Side-chain changes in a minibinder against TRAPPC6A

The target is trafficking protein particle complex subunit 6A (TRAPPC6A), from placental mammals.

Target sequence: MADTVLFEFLHTEMVAELWAHDPDPGPGGQKMSLSVLEGMGFRVGQALGERLPRETLAFREELDVLKFLCKDLWVAVFQKQMDSLRTNHQGTYVLQDNSFPLLLPMASGLQYLEEAPKFLAFTCGLLRGALYTLGIESVVTASVAALPVCKFQVVIPKS

Starting binder sequence: MKVSKEELKNLTFKELEELLKSGEIPEEYRIQLEIIYIFLTGLNLTEEEKDEFLKKFKKRLLKQ

Structure prediction before any mutation:
Amino acid sequence: MADTVLFEFLHTEMVAELWAHDPDPGPGGQKMSLSVLEGMGFRVGQALGERLPRETLAFREELDVLKFLCKDLWVAVFQKQMDSLRTNHQGTYVLQDNSFPLLLPMASGLQYLEEAPKFLAFTCGLLRGALYTLGIESVVTASVAALPVCKFQVVIPKS
Amino acid sequence: MKVSKEELKNLTFKELEELLKSGEIPEEYRIQLEIIYIFLTGLNLTEEEKDEFLKKFKKRLLKQ
């Protein structure tokens, strides 16, 4: 469905375009560009949630939706599955990819861990947008303890 | 009628927008073209810049 090579190319061009207008932005400029990335990811996530397996959207419980993200959605975008899904059973989930494709170029470059947010913001939005289309409002954040491992924390507020 | 590969090669941004509204896009390209549209509209681009990026993205899409 989604071509991994095409997606990585689009993401690379988008990041480059956003940072080309202000190559040395102050904190406010970086925050705005990250917000734009997250927002664009949200829109793509919505499109994927609407298009990917509509006959299976009758999920029985919240965990089933998170499994869909780790398996079907991740395969559609990155042609791999997430490596683990963990939960505290109180609305917090951690999805982990041990070799996250968008971070792989950074892993070979050494000194760029502080640049990680611009390669993660879009994907955080993508997860949030997919969840939103599937009926779940969430907060998604990402962390990198060691490149190229990425953890995506998904918090679903209690109603 | 579905859009041919040749018609996709010459697609402008305005034509992409019309195709997405009409729903006359071959299903095999729909999600990729939707993603491209989201990228083009999410950036603060002039119409000329949108066409330039669309040309670049179409080459990648049609390259297989």

Every structure here was modelled, and every statement about binding is a prediction from a modelled interface, not a measurement.

The first design made Q32L + I35M + F39I + G42A in the binder's third helix. Q32 had rested against target L6, I35 against V44, and F39 against L10, M14, M40 and F122, while G42 only grazed V36, M40 and R43. The variant was predicted to bind more weakly. Binder I39 kept the phenylalanine's partners, M35 added target F7 and A42 met M40, but L32 hardly reached the target, and binder L45 and F57 lost touch with E17 and E13, respectively. Those losses may have outweighed the gains. The starting sequence remained the working design.

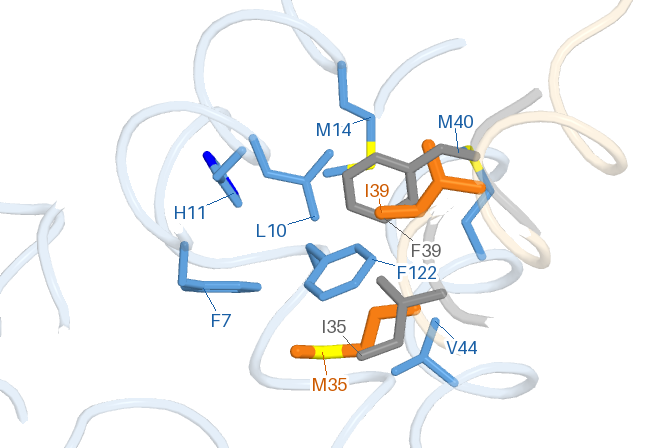
F39I and I35M near target F7, L10, M14, M40, V44 and F122, with old side chains gray, new ones orange and target residues blue. Only one of the repeated predictions is pictured each time, with dashes for its possible hydrogen bonds; the text counts only contacts that most of the models share.

Next came Q32F + I38F, replacing the glutamine beside target L6 and an isoleucine that lay against M40, R43 and V44. Computed binding went down. Binder F32 reached L6 and L10, but F38 no longer met M40, and the whole binder shifted, pulling F39 away from target L10 and F122. The two rings were probably too bulky for the original fit.

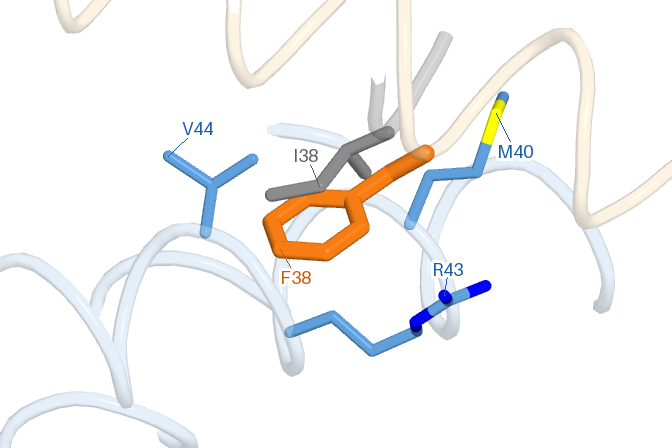
I38F beside target M40, R43 and V44.

L43K + K56E altered a binder loop leucine that touched target E17, L18 and M40, and a fourth-helix lysine that touched F9 and formed a salt bridge with E13. Predicted affinity was far lower, and the binder could not be placed reliably. Plausibly, one change put a charge against nonpolar residues while the other turned attraction to target E13 into repulsion.

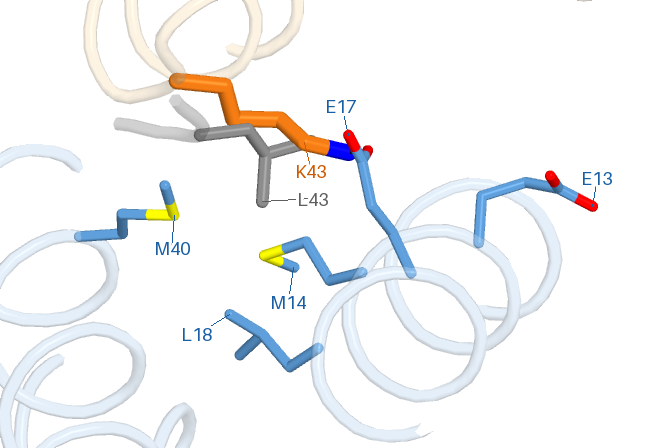
L43K near target E13, M14, E17, L18 and M40.

F57K + L61M also involved the binder's fourth helix, where F57 covered target F9, L10 and E13, and L61 met L6. The pair was expected to hurt. The model settled on no dependable arrangement, so the contacts offer no explanation, although lysine seems a poor partner for target F9 and L10.

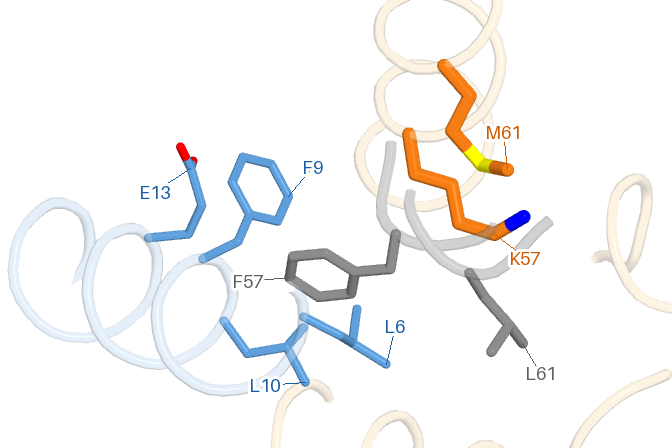
F57K and L61M, laid onto the earlier design's pose, beside target L6, F9, L10 and E13.

I31L + F57N replaced that same phenylalanine, along with a binder isoleucine that leaned on target R51. Computed binding was about the same, and the working design stood. The binder had moved: L31 now touched target A2, A47 and R51, N57 touched M14, and I35 traded V44 for L6. New contacts may have compensated for lost ones, so this says little about asparagine in the original arrangement.

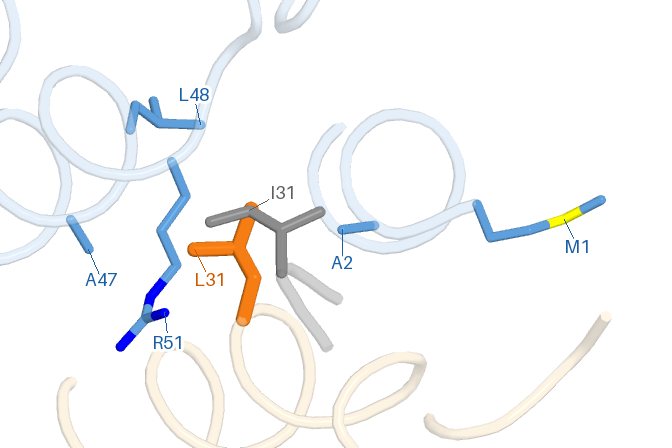
I31L among target M1, A2, A47, L48 and R51.

The following design combined E27D + R30H + L45M + R60N. Binder E27 had no lasting partner, R30 lay against the like-charged target R51, L45 touched E17, and R60 spanned L6 and F9. It was predicted to bind more weakly. H30 made a hydrogen bond to target R51 and M45 kept E17, but the shorter N60 reached only F9, and binder F53 lost E17. Reduced coverage of the target may have cost more than the hydrogen bond returned.

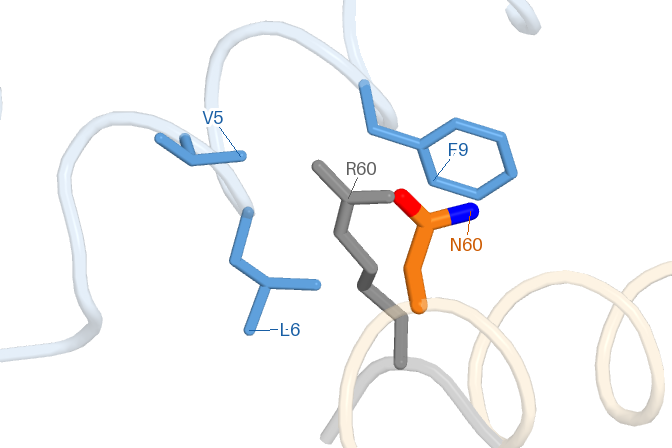
R60N beside target V5, L6 and F9.

E34Y + F39H + F53N + K56Q changed the binder's salt-bridge partners for target R51 and E13, the ring lying on L10, M14, M40 and F122, and the ring touching E17. The set was predicted to be severely damaging, and no trustworthy complex emerged. Giving up charge pairing and nonpolar contact together was probably too much, but no single change can be blamed.

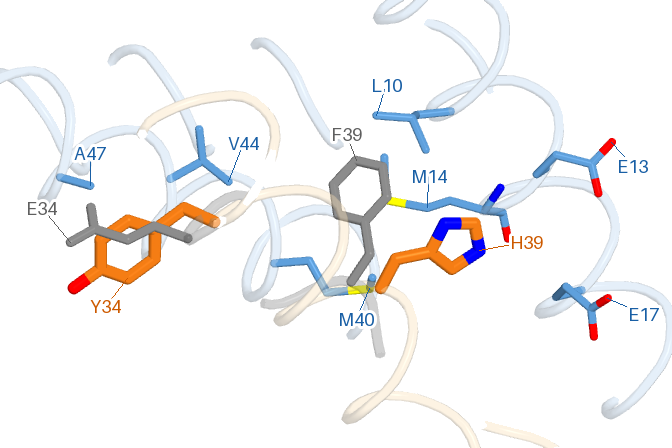
F39H and E34Y near target L10, E13, M14, E17, M40, V44 and A47.

R30L + E34A concerned two binder residues facing target R51, the arginine crowding it with like charge and the glutamate pairing with it. Predicted affinity was lower, and the binder's position was uncertain. Perhaps the salt bridge was removed without enough new contact to replace it.

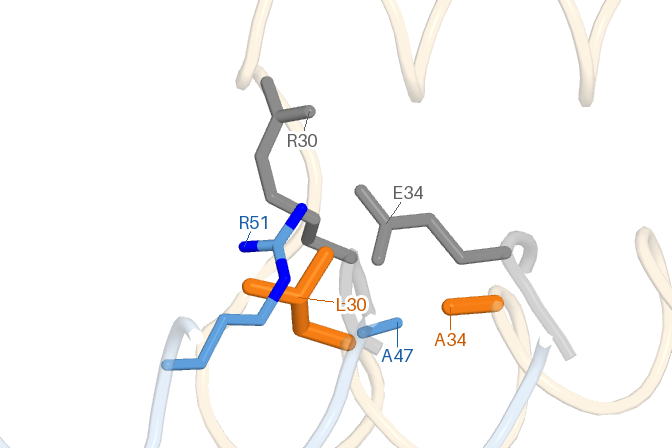
R30L and E34A beside target A47 and R51.

Q32E + G42N returned to the binder glutamine on target L6 and the glycine that skimmed V36, M40 and R43. Computed binding fell. E32 still touched L6, and N42 met M40 and hydrogen-bonded to R43, but binder T41 lost its own bond to R43, and F57 lost E13. One hydrogen bond seems merely to have replaced another, while a charge now sat against a leucine.

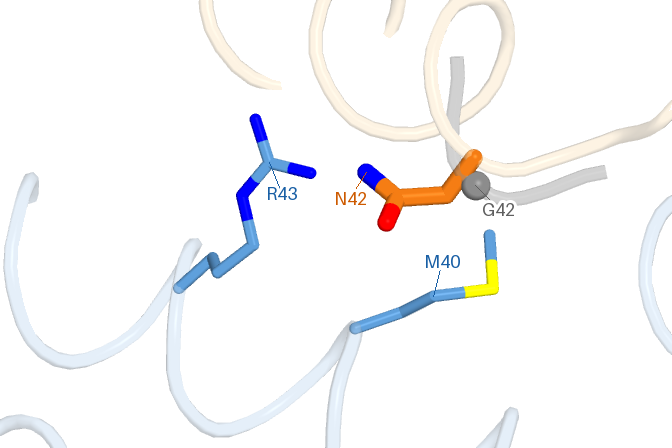
G42N beside target M40 and R43.

E28K + R30F + I31T + I38V all lay in the binder's third helix. E28 had no persistent contact, R30 and I31 both touched target R51, and I38 touched M40, R43 and V44. This variant was predicted to bind more tightly and became the working design. F30 spread over target A47, L48 and R51, T31 reached L48, A76 and V77, V38 kept the isoleucine's partners, and K28 stayed free. Binder I35 gained F7 and L10, although F39 left L10 and F122, and E34 exchanged its salt bridge for contact with A47. Relieving repulsion and covering more nonpolar surface probably helped, but the credit belongs to the set.

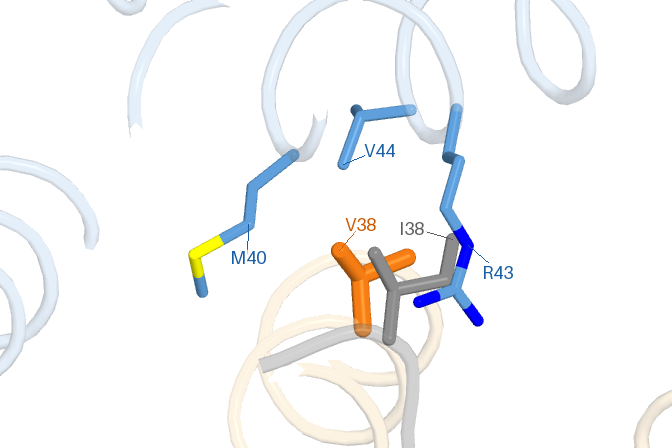
I38V against target M40, R43 and V44.

On that background, Q32L + V38I changed the binder residue on target L6 and restored isoleucine against M40, R43 and V44. Computed binding went down sharply. Both positions kept their partners, and the only contact lost was between binder R60 and target L6, which hardly explains so large a drop. The extra methyl at 38 may have crowded the fit, though leucine at 32 could equally be responsible.

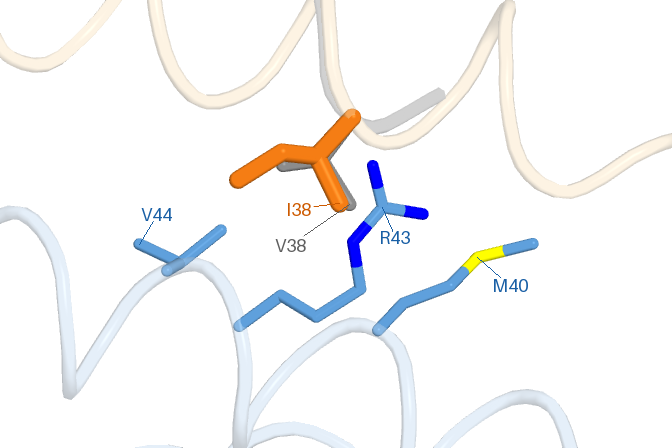
V38I against target M40, R43 and V44.

E27Y + F30M replaced a binder glutamate, which in this model paired with target R54, and the ring on A47, L48 and R51. The changes were expected to hurt. Y27 touched target P53, M30 moved to R51 and L52, and binder E34 regained its salt bridge with R51. That bridge apparently did not make up for losing the one to R54 and the cover over L48.

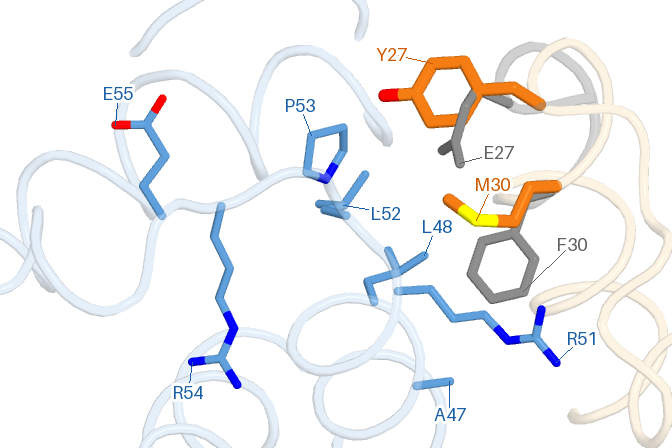
F30M and E27Y along target A47, L48, R51, L52, P53, R54 and E55.

In F30W + I35L + L43M + R60E, binder F30 had touched target A47, L48 and R51; I35 had touched F7, L10 and V44; L43 had met E17 and L18; and R60 had met L6 and F9. Predicted affinity was much lower. L35 and E60 kept their partners and M43 added M14 and M40, but W30 lost A47, and binder T31 came away from target A76 and V77. The larger ring may have displaced its neighbor, although the other changes could have contributed.

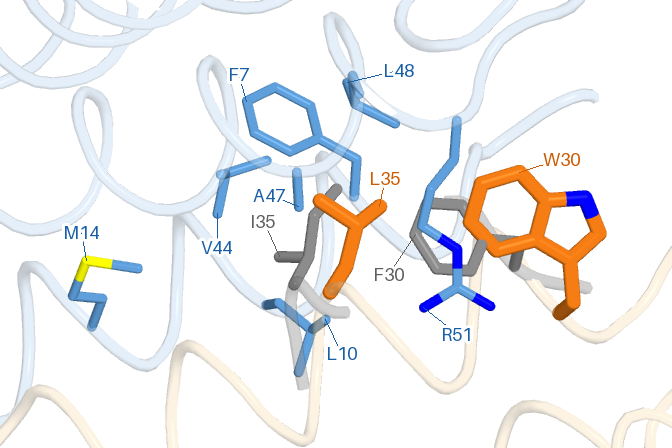
I35L and F30W near target F7, L10, M14, V44, A47, L48 and R51.

Q32M + F57Y revisited the binder glutamine on target L6 and the phenylalanine over F9, L10 and E13. The pair was predicted to be advantageous and was carried into the working design. M32 touched both L6 and F7, while Y57 kept the ring's contacts and added a hydrogen bond to E13. Binder L43 lost L18, and F53 largely withdrew from E17. Flexible methionine may fit where leucine and phenylalanine had not, and tyrosine suits a site with nonpolar residues beside a carboxylate, but their contributions were not separated.

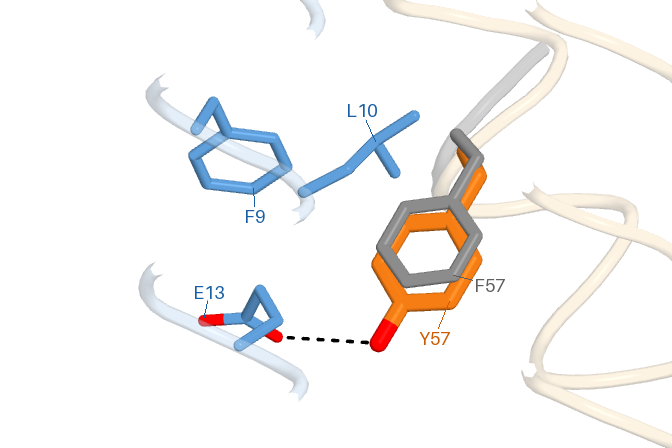
F57Y beside target F9, L10 and E13.

G42T + F53R changed two binder residues with only glancing contacts, the glycine near target M40 and R43 and the phenylalanine near E17. Computed binding went up, and both changes joined the working design. T42 rested on M40 and hydrogen-bonded to R43, and R53 formed a salt bridge with E17, though binder F39 lost M40. Unlike the earlier asparagine, threonine left the bond from binder T41 intact, so both new polar contacts probably added to the interface.

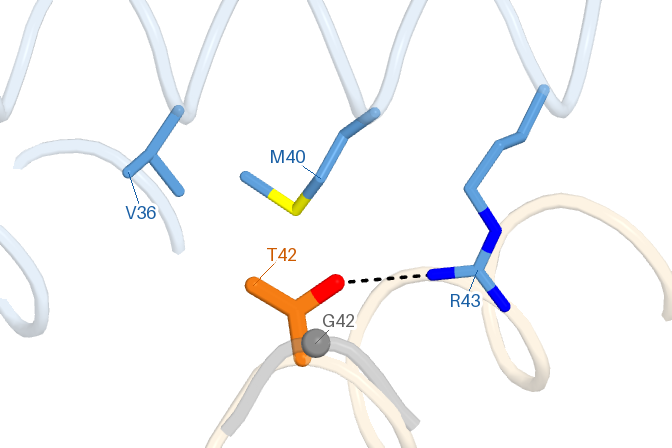
G42T near target V36, M40 and R43.

S22K + E34I changed a serine in the binder's second helix that had no regular partner, and the glutamate now resting on target A47. The pair was predicted to be tolerated, without a gain, and was not kept. K22 stayed clear of the target and I34 still met A47, suggesting that position 34 no longer needed its charge.

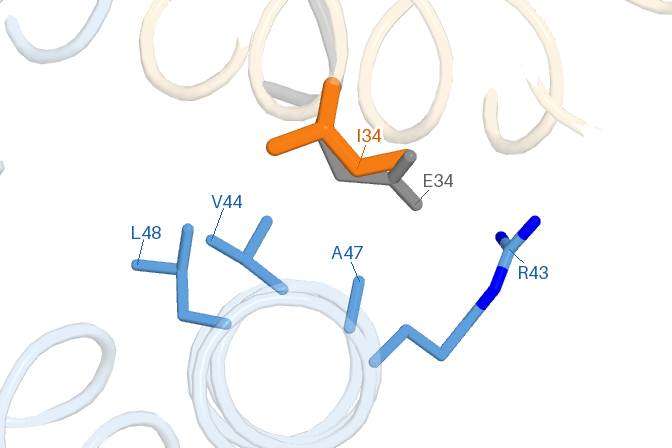
E34I near target R43, V44, A47 and L48.

E34I + L43M paired that change beside target A47 with one at the binder leucine touching E17. Predicted affinity was essentially unchanged, and the working design stayed. I34 again met A47, M43 extended to target L18 and M40, and binder K56 touched F9. The added contacts brought no evident benefit, perhaps because ordering a flexible methionine has its own cost.

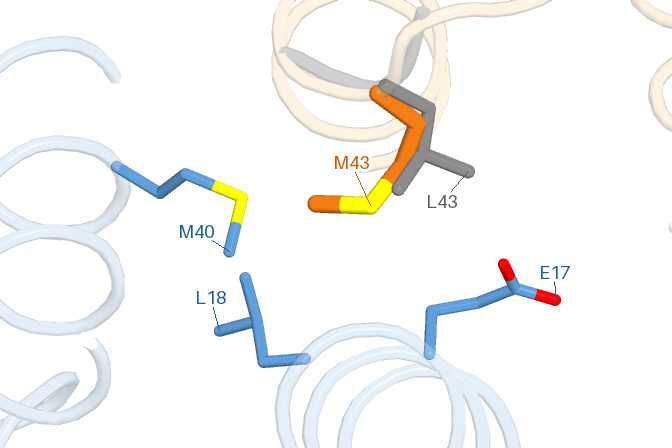
L43M beside target E17, L18 and M40.

E27D + L54A altered two binder residues that had no consistent target contact in the working design. Computed binding held level, and neither change was adopted. A54 remained away from the target, while D27 formed a salt bridge with R51. A charge pair at the rim competes with water, which may be why it added little.

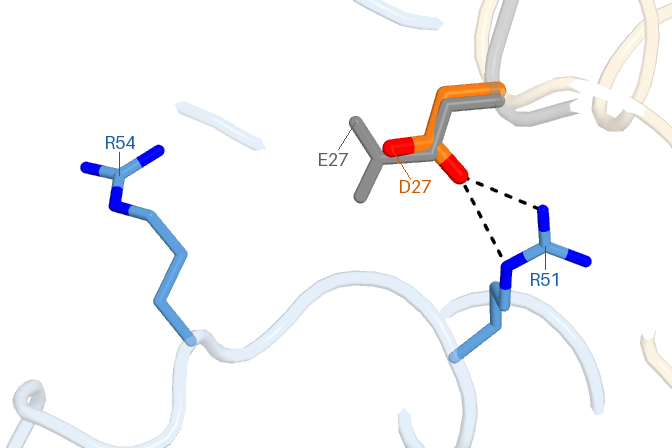
E27D near target R51 and R54.

I25Q + Y57W replaced a binder loop isoleucine with no firm contact and the tyrosine that lay on target F9 and L10 and hydrogen-bonded to E13. The variant was predicted to bind more weakly. Q25 only brushed target R51, and W57 touched F9, L10 and E13 without the hydrogen bond. Losing that bond is a likely cause, though an effect of Q25 on the binder's own fold cannot be excluded.

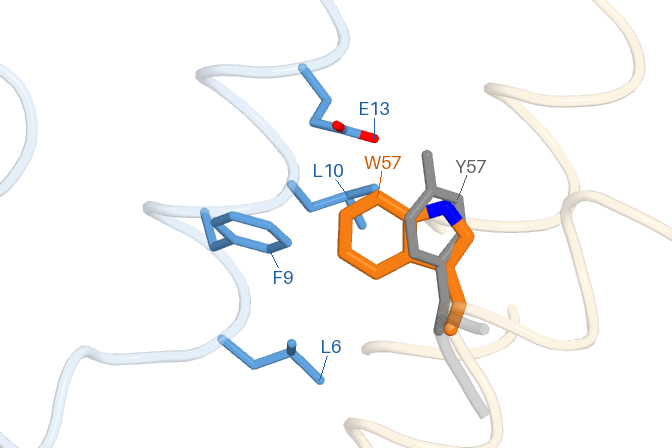
Y57W beside target L6, F9, L10 and E13.

The best design overall was therefore the working design, carrying E28K + R30F + I31T + Q32M + I38V + G42T + F53R + F57Y. It was predicted to bind far more tightly than the start, with a confidently modelled interface.

Final binder sequence: MKVSKEELKNLTFKELEELLKSGEIPEKYFTMLEIIYVFLTTLNLTEEEKDERLKKYKKRLLKQ

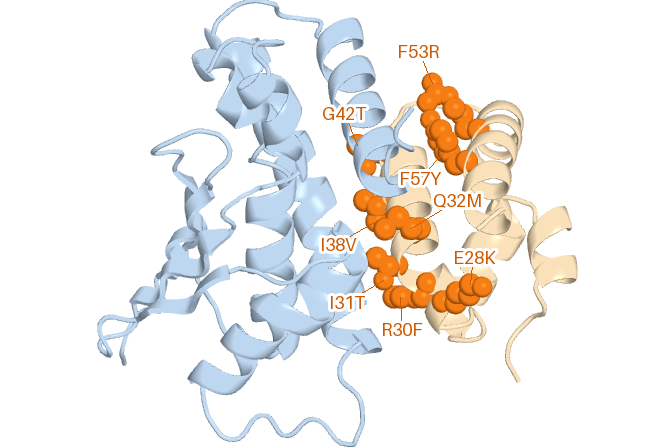
The whole final complex, with the target pale blue, the binder pale orange and the side chains that differ from the start as orange spheres.

The predictions favor a binder whose third and fourth helices cover the target's nonpolar surface with closely fitted side chains. At one end, that means phenylalanine at binder position 30 over target A47, L48 and R51, with a small threonine at 31 reaching A76 and V77. Binder M32, I35 and I36 cover target L6, F7, L10 and V44, assisted at L6 by R60 and L61. A compact valine at 38 suits M40, R43 and V44, and F39 covers M14.

Around this surface, the predictions favor polar partners for the target's charges: threonines at binder 41 and 42 for R43, arginine at 53 for E17, and lysine at 56 and tyrosine at 57 for E13. They leave some freedom at binder 22, 34 and 54 in the final background. They disfavor designs with larger side chains at 38, tryptophan at 30 or 57, leucine, phenylalanine or glutamate at 32, lysine at 43 or 57, or an acid at 56 facing target E13. Because every change was tested alongside others, these preferences are firmer for the combinations than for any single residue.